# Side-chain swaps in a nanobody modelled against ribonuclease VapC

The target was ribonuclease VapC from Acidithiobacillus.

Target sequence: MKTARVFVDTNIFVYSMDASTPDKQVVASQWLRSLWSSRKGRTSLQALREFYNVVTRKTRPGLPRETARALVRDLLTWNPADDNPVILNSAWQVEDRYGLSFWDSLIVASAMQQGCAVLLTEDLQHGQVFEGLVTVKNPFIPTE

Starting nanobody, numbered sequentially along the chain: EVQLVESGGGLVQAGGSLRLSCVASGIDLSNISMAWYRQPPGNERDWVATIGKDEPVYADSVKGRFTVSRDNAKNTLYLQMNSLEPEDTATYYCWDFWWNIWGQGTLVTVSS

The predicted pose of the binder on its target:
């Protein structure tokens, strides 16, 4: 497999920590292990903020706040995208062209800005290609 | 192959001390967060401590008595346990949040 950059959305990180859905946890963890090893994983500060909120407030049992902060700090080594005027303008173009919510458009724009060929997420249409640059992969859909 | 191997457990009297080790192979511990968990006999695993790049965090039941540390050159995580109580009796595991792997654990028995 060629080593393309992979943008990882919030739900993948959350599933890797969520023992209540063990099949999805295994799949998410396998992807994250590979991306930690290859150093091809990317993400955004938006995804990390959402991850922190979910694992401290909504998962059962939730992680202690300081543990969740340590995990977010680990992921800062992935150089997560931060909002800036370039990403904002790109997100508006994605919103207009593809009819996505603004929040989904920000995720797509961030993946493109970080040069990712893959956007790993459960929430968008598996196989959809944005701007000929980024392909959505839902890792939880069985492959043929 | 990724492995975590715990050691240093044993029988100790209340008030005593033990130092547990967790040696990792196949992964580099230096820049990721690790944890210690314990499983008392017949019970579920309980979180004990987390160590990342910053100050470690401890469960209330062990604060002031347990200290987690690591030696990146040896790829090893440590748990220093002082002032042990019979309630600390458990199998102790180290844990990697991102690899989601457990070792076989090391048994600590604290007798009164």
């Amino acid at each position: 497999m060629k080593t393309a950059r992979v943008f990882v959305d919030t739900n993948i990180f959350v599933y890797s920590m969520d023992a209540s859905t063990p099949d999805k946890q295994v799949v998410a963890s396998q992807w994250l292990r590979s991306l930690w090893s290859s150093r091809k994983g990317r993400t955004s500060l938006q995804a990390l903020r959402e991850f922190y909120n979910v694992v401290t407030r909504k998962t059962r049992p939730g992680l202690p706040r300081e543990t969740a902060r340590a995990l977010v700090r680990d992921l800062l080594t992935w150089n997560p995208a931060d909002d800036n005027p370039v990403i904002l303008n790109s997100a508006w173009q994605v919103e207009d062209r593809y009819g996505l919510s603004f929040w989904d458009s920000l995720i797509v724009a961030s993946a493109m800005q970080q040069g990712c060929a893959v956007l790993l997420t459960e929430d968008l249409q598996h196989g959809q290609v944005f701007e000929g640059l980024v392909t959505v992969k839902n890792p939880f859909i069985p492959t043929e | 192959e990724v492995q975590l191997v715990e050691s240093g457990g044993g029988l100790v009297q209340a008030g005593g001390s033990l130092r547990l080790s967790c040696v990792a192979s196949g992964i580099d511990l230096s820049n990721i967060s690790m944890a210690w968990y314990r499983q008392p006999p017949g019970n579920e695993r309980d979180w004990v401590a987390t160590i990342g790049k910053d100050e470690p965090v401890y469960a209330d039941s062990v604060k002031g008595r347990f200290t987690v540390s690591r030696d990146n050159a040896k790829n090893t995580l440590y748990l220093q346990m002082n002032s042990l109580e019979p309630e600390d009796t458990a199998t102790y595991y180290c844990w990697d949040f991102w690899w989601n792997i457990w070792g076989q654990g090391t048994l600590v028995t604290v007798s009164s």

All structures described here, and every gain, loss or lack of change in binding, were estimated by computation rather than measured.

## S33P

Swapping S33 in the nanobody's CDR1 for proline made the modelled interaction much weaker than that of the starting design, which remained the incumbent. The serine had formed hydrogen bonds to the backbone of target A70 and, through both its side chain and its backbone, to target D74. The candidate could not be placed reliably on the target. Proline has neither a hydroxyl nor a backbone NH, so it probably could not sustain this network.

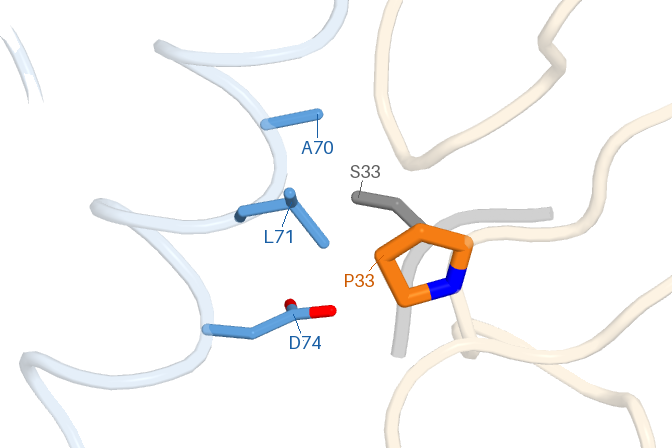
S33P beside target A70, L71 and D74, with the old side chain in gray, the new one in orange and target residues in blue. The close-ups each come from a single predicted structure, whose polar contacts are dashed; the text goes by what most predictions agree on, which may be fewer bonds.

## N100M

The calculation disfavored N100M, in CDR3. Asparagine had hydrogen-bonded to target S29 and to the backbone of target S16. Methionine lay against target Q25 and S29 but made neither bond, suggesting that nonpolar contact was a poor substitute on this polar patch.

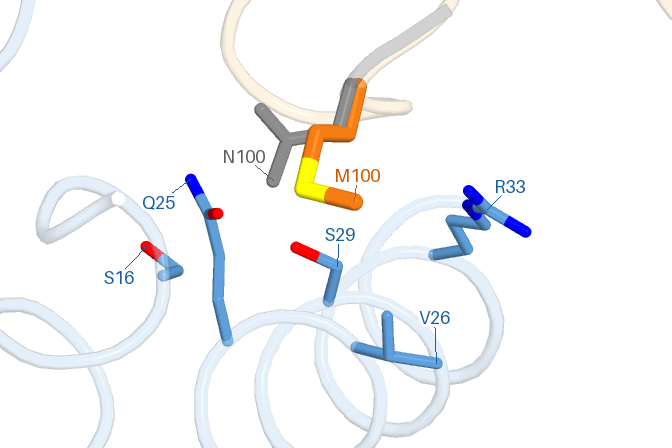
N100M with target S16, Q25, V26, S29 and R33.

## S33K

With S33K, the modelled interaction became far weaker. No dependable binding geometry emerged to compare with the serine's bonds to target A70 and D74. Although lysine could in principle pair with the acidic D74, its long side chain probably did not fit where CDR1 met the target helix.

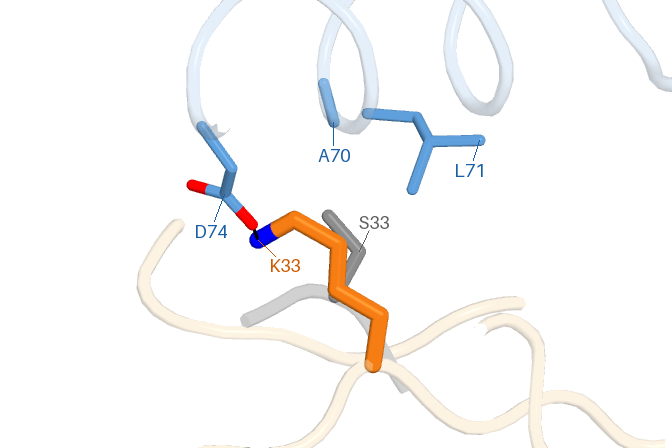
S33K with target A70, L71 and D74.

## F97L

The CDR3 swap F97L weakened the modelled interaction. Phenylalanine had touched target M17, T67 and L71, whereas leucine reached only L71. Nanobody W47 gained contact with target E66 and a hydrogen bond to target T67. However, nanobody S33 and N100 lost their hydrogen bonds to target A70 and S29, respectively, and nanobody D54 no longer packed against target R73. Together, the losses appeared to outweigh the gains.

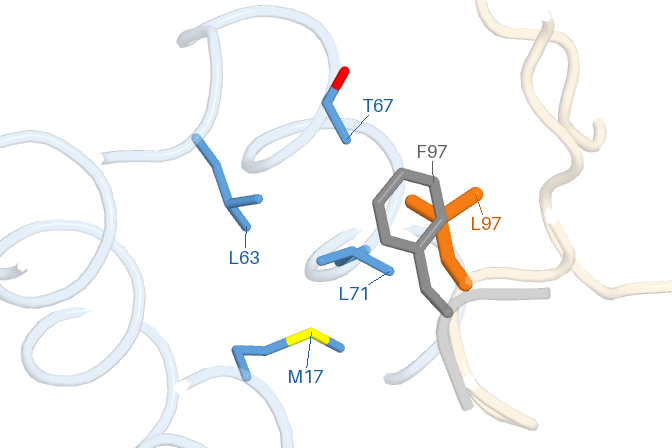
F97L with target M17, L63, T67 and L71.

## V57Y

V57Y, in CDR2, left the modelled interaction essentially unchanged and was not retained. Tyrosine kept the valine's contact with target E66 and added a hydrogen bond to target R73. Meanwhile, nanobody D54 lost its salt bridge and packing with that arginine, so one way of engaging R73 may simply have replaced another.

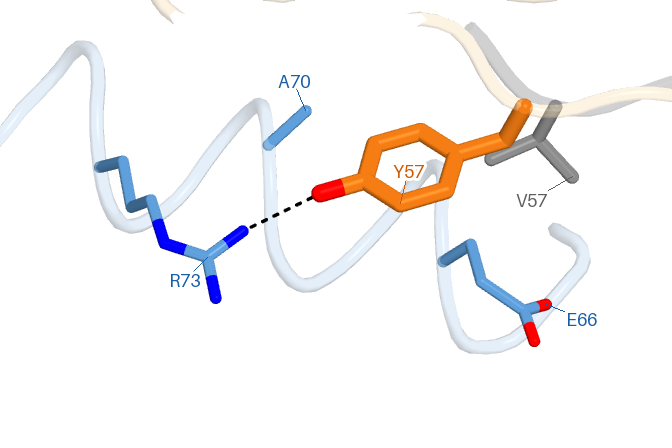
V57Y with target E66, A70 and R73.

## S33Y

Tyrosine at nanobody position 33 was strongly disfavored by the calculation. The candidate's placement was too uncertain to assign contacts. Tyrosine has a hydroxyl, but carries it at the end of a bulky ring, far from where serine had bonded to target A70 and D74. As with lysine, crowding was a plausible cause.

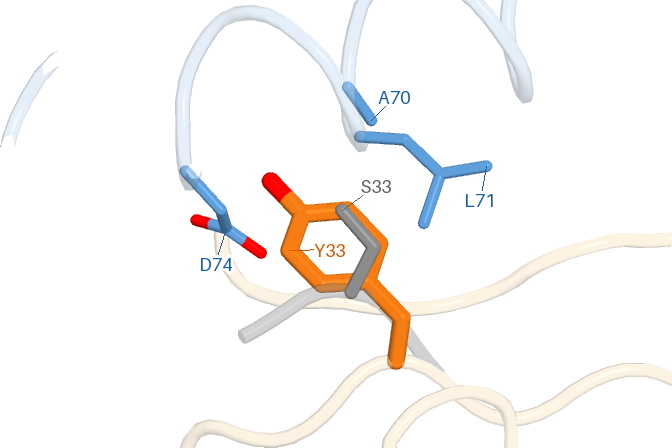
S33Y with target A70, L71 and D74.

## I32V

Shortening CDR1 residue I32 to valine made no appreciable difference to predicted binding, and the incumbent stayed. Both side chains rested against target W36, although nanobody W98 lost its packing against target D74 in the candidate. The extra methyl group of isoleucine seemed to contribute little.

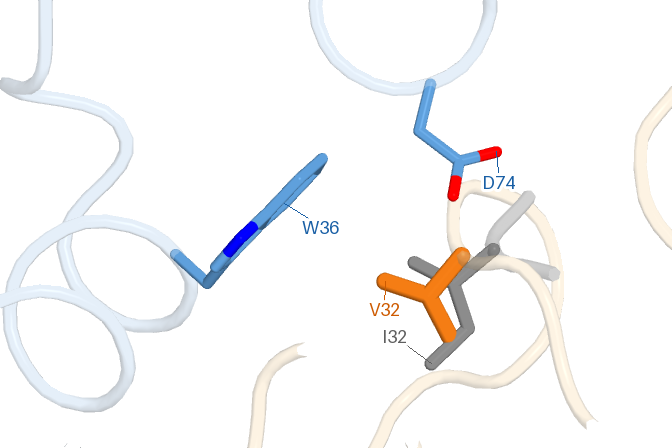
I32V with target W36 and D74.

## N31H

The calculation was indifferent to N31H, and the swap was not carried forward. Asparagine and histidine at this CDR1 position each only grazed target D74, consistent with a site at the rim of the interface. A new contact between nanobody N100 and target Q25 brought no evident benefit.

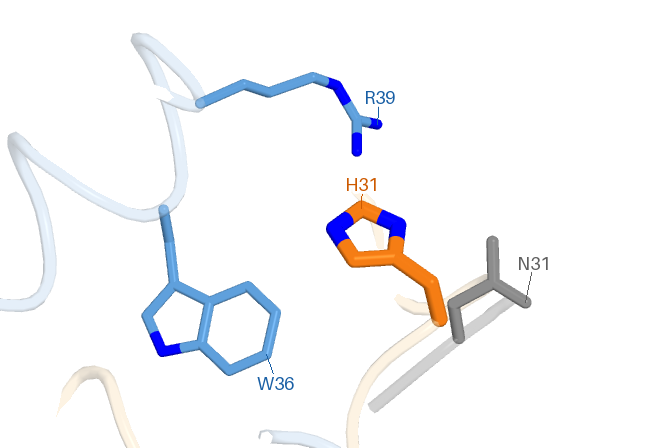
N31H with target W36 and R39.

## N100I

The modelled interaction got weaker with N100I. Isoleucine stayed against target S29, but the asparagine's hydrogen bonds to that residue and to the target S16 backbone were gone. This echoed methionine and supported the inference that a hydrophobic side chain, flexible or branched, suited the site less well than a polar amide.

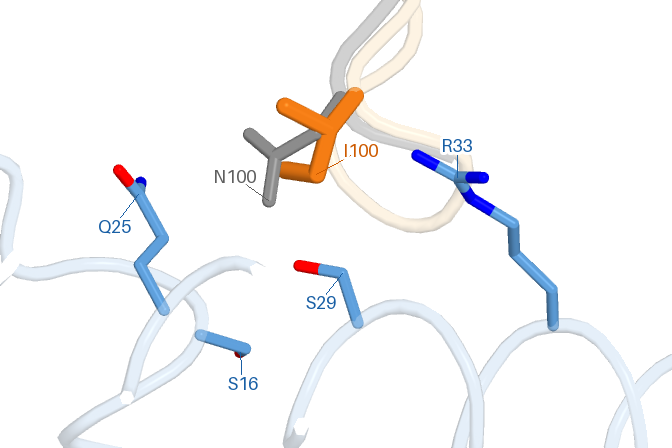
N100I with target S16, Q25, S29 and R33.

## F97P

F97P strengthened the modelled interaction, and this candidate became the incumbent. Proline gave up the phenylalanine's contact with target T67 but kept the hydrophobic target residues M17 and L71, and nanobody W95 now also reached M17. Nanobody W47 gained contact with target E66 and a hydrogen bond to T67, while nanobody N100 lost its bond to target S29.

The same W47 and N100 changes had accompanied the disfavored F97L, so they could not alone explain the gain. Proline differed from leucine in keeping target M17 covered and in sparing the contacts of nanobody S33 and D54. Its rigid ring may also have held CDR3 in a suitable shape.

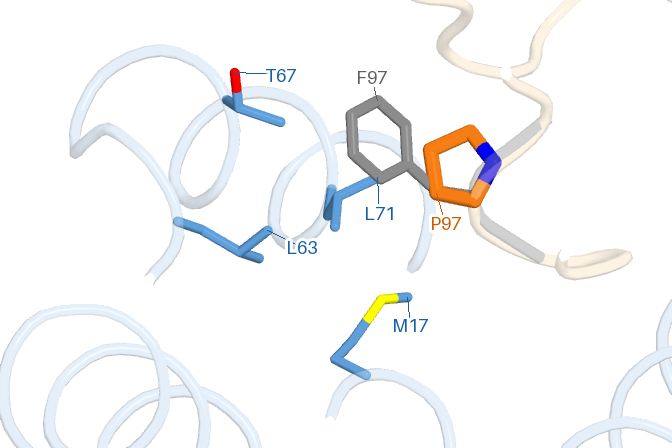
F97P with target M17, L63, T67 and L71.

## W99N

On the incumbent carrying F97P, the CDR3 swap W99N was neutral in the calculation and was not adopted. Tryptophan had lain against target R33 and W36, with a hydrogen bond from its backbone to R33. Asparagine kept only the packing against R33. The contacts did not explain why these losses cost so little.

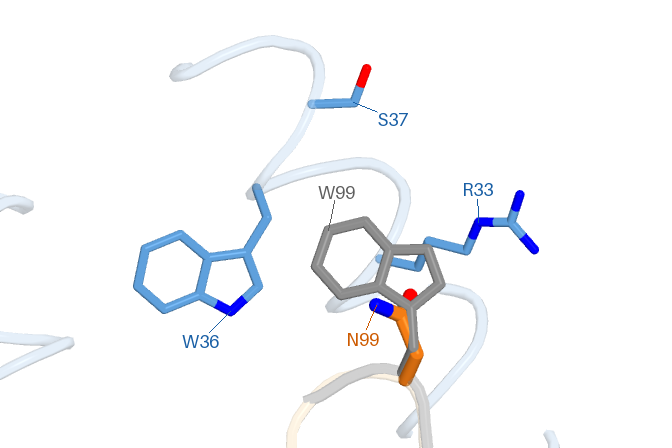
W99N with target R33, W36 and S37.

## I32L

The calculation favored I32L, which joined F97P in a new incumbent. In the F97P design, nanobody I32 had only brushed target W36 and D74, whereas leucine settled against both. Nanobody K53 also gained contact with target T77. Leucine is the same size as isoleucine but branches farther from the backbone than either isoleucine or valine, which may have put its bulk closer to the target surface.

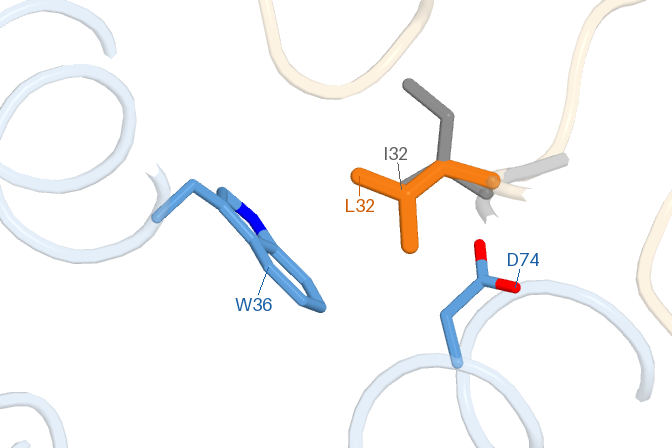
I32L with target W36 and D74.

## P97W

Replacing the incumbent's P97 with tryptophan sharply weakened the modelled interaction. Proline had fitted against target M17 and L71, but no trustworthy complex was obtained for the candidate. Phenylalanine had been accommodated here earlier, so the larger indole may have exceeded the available space, besides removing the proline's constraint on the loop.

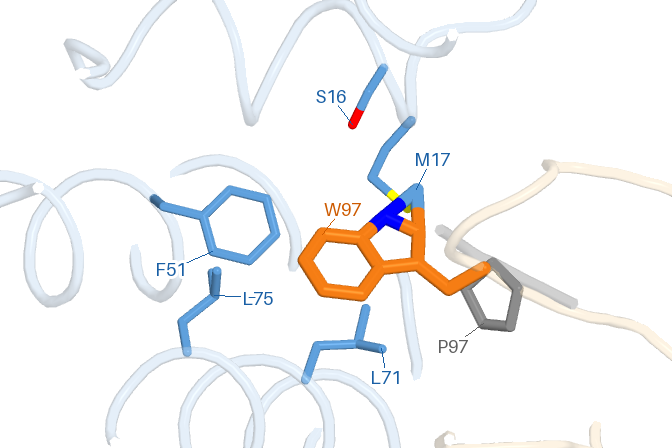
P97W with target S16, M17, F51, L71 and L75.

## G52T

Predicted binding held steady with G52T, in CDR2, so the incumbent kept its glycine. That residue had made no consistent contact with the target, whereas threonine touched target A70 and hydrogen-bonded to target D74. Nanobody K53 lost its contact with target T77, which may have offset these additions.

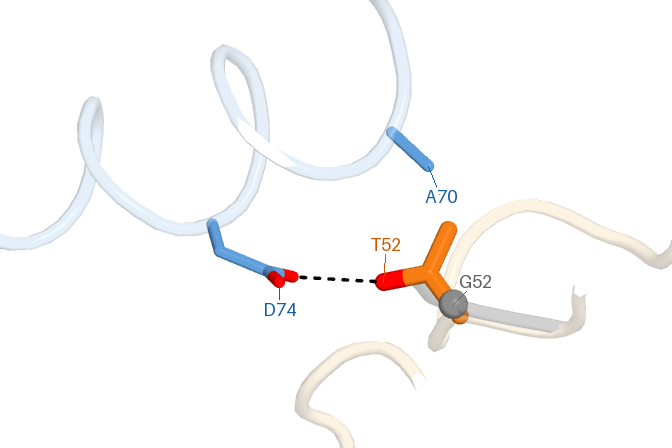
G52T with target A70 and D74.

## S33A

S33A was neither favored nor disfavored by the calculation, and serine was retained. Alanine lost the serine's side-chain hydrogen bonds, but it packed against target A70 and preserved the bond from its own backbone to target D74. Set beside proline, lysine and tyrosine, this suggested that small size and a free backbone NH mattered more than the hydroxyl.

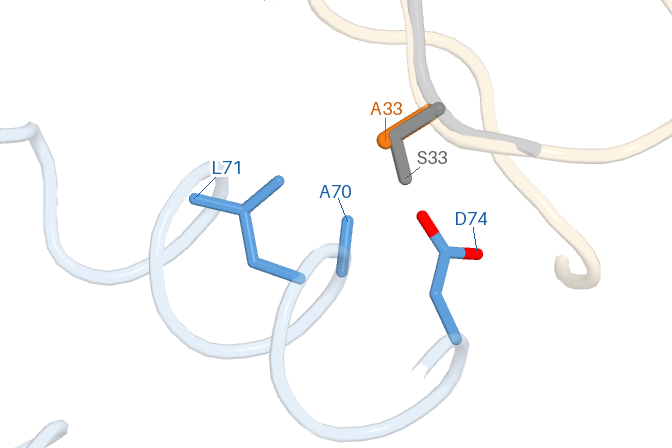
S33A with target A70, L71 and D74.

## I32L+F97P

The best design overall carried I32L+F97P. Its modelled interaction was much stronger than that of the starting nanobody, and its interface was predicted with confidence.

Final nanobody sequence: EVQLVESGGGLVQAGGSLRLSCVASGIDLSNLSMAWYRQPPGNERDWVATIGKDEPVYADSVKGRFTVSRDNAKNTLYLQMNSLEPEDTATYYCWDPWWNIWGQGTLVTVSS

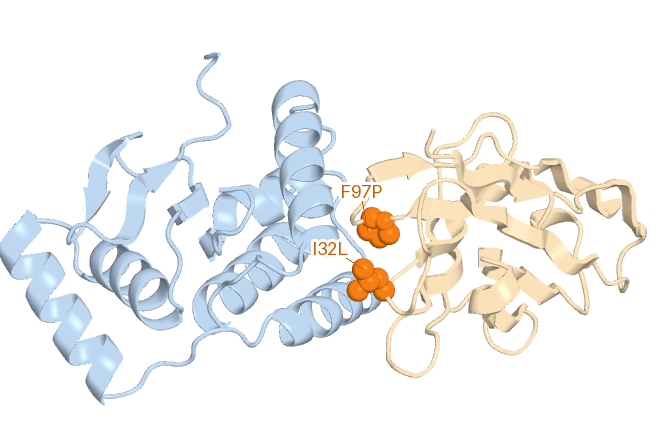
The whole final complex, with VapC in pale blue, the nanobody in pale orange and the side chains changed by I32L+F97P as orange spheres.

The predictions favored a binder that covered the hydrophobic face of the target helices with CDR3. Nanobody W98 lay against target F13, M17, L32, W36, L71 and L75 and hydrogen-bonded to target D74, while nanobody W95 covered target M17 and L63. Nearby, nanobody W47 and T50 hydrogen-bonded to target T67, and nanobody D54 formed a salt bridge with target R73. None of these nanobody residues was swapped, so their importance was inferred from contacts alone.

Among the nanobody positions varied, the calculation preferred a compact proline at 97, leucine at 32, and a small residue with a backbone NH, serine or alanine, at 33. It disfavored proline or large side chains at 33, and leucine or especially tryptophan at 97. Asparagine was preferred to hydrophobic residues at 100 in the starting design, although its hydrogen bonds were absent from the final complex. The swaps tried at 31, 52, 57 and 99 made little difference, and the hydrogen bonds added at 52 and 57, each accompanied by the loss of a neighboring contact, brought no predicted gain.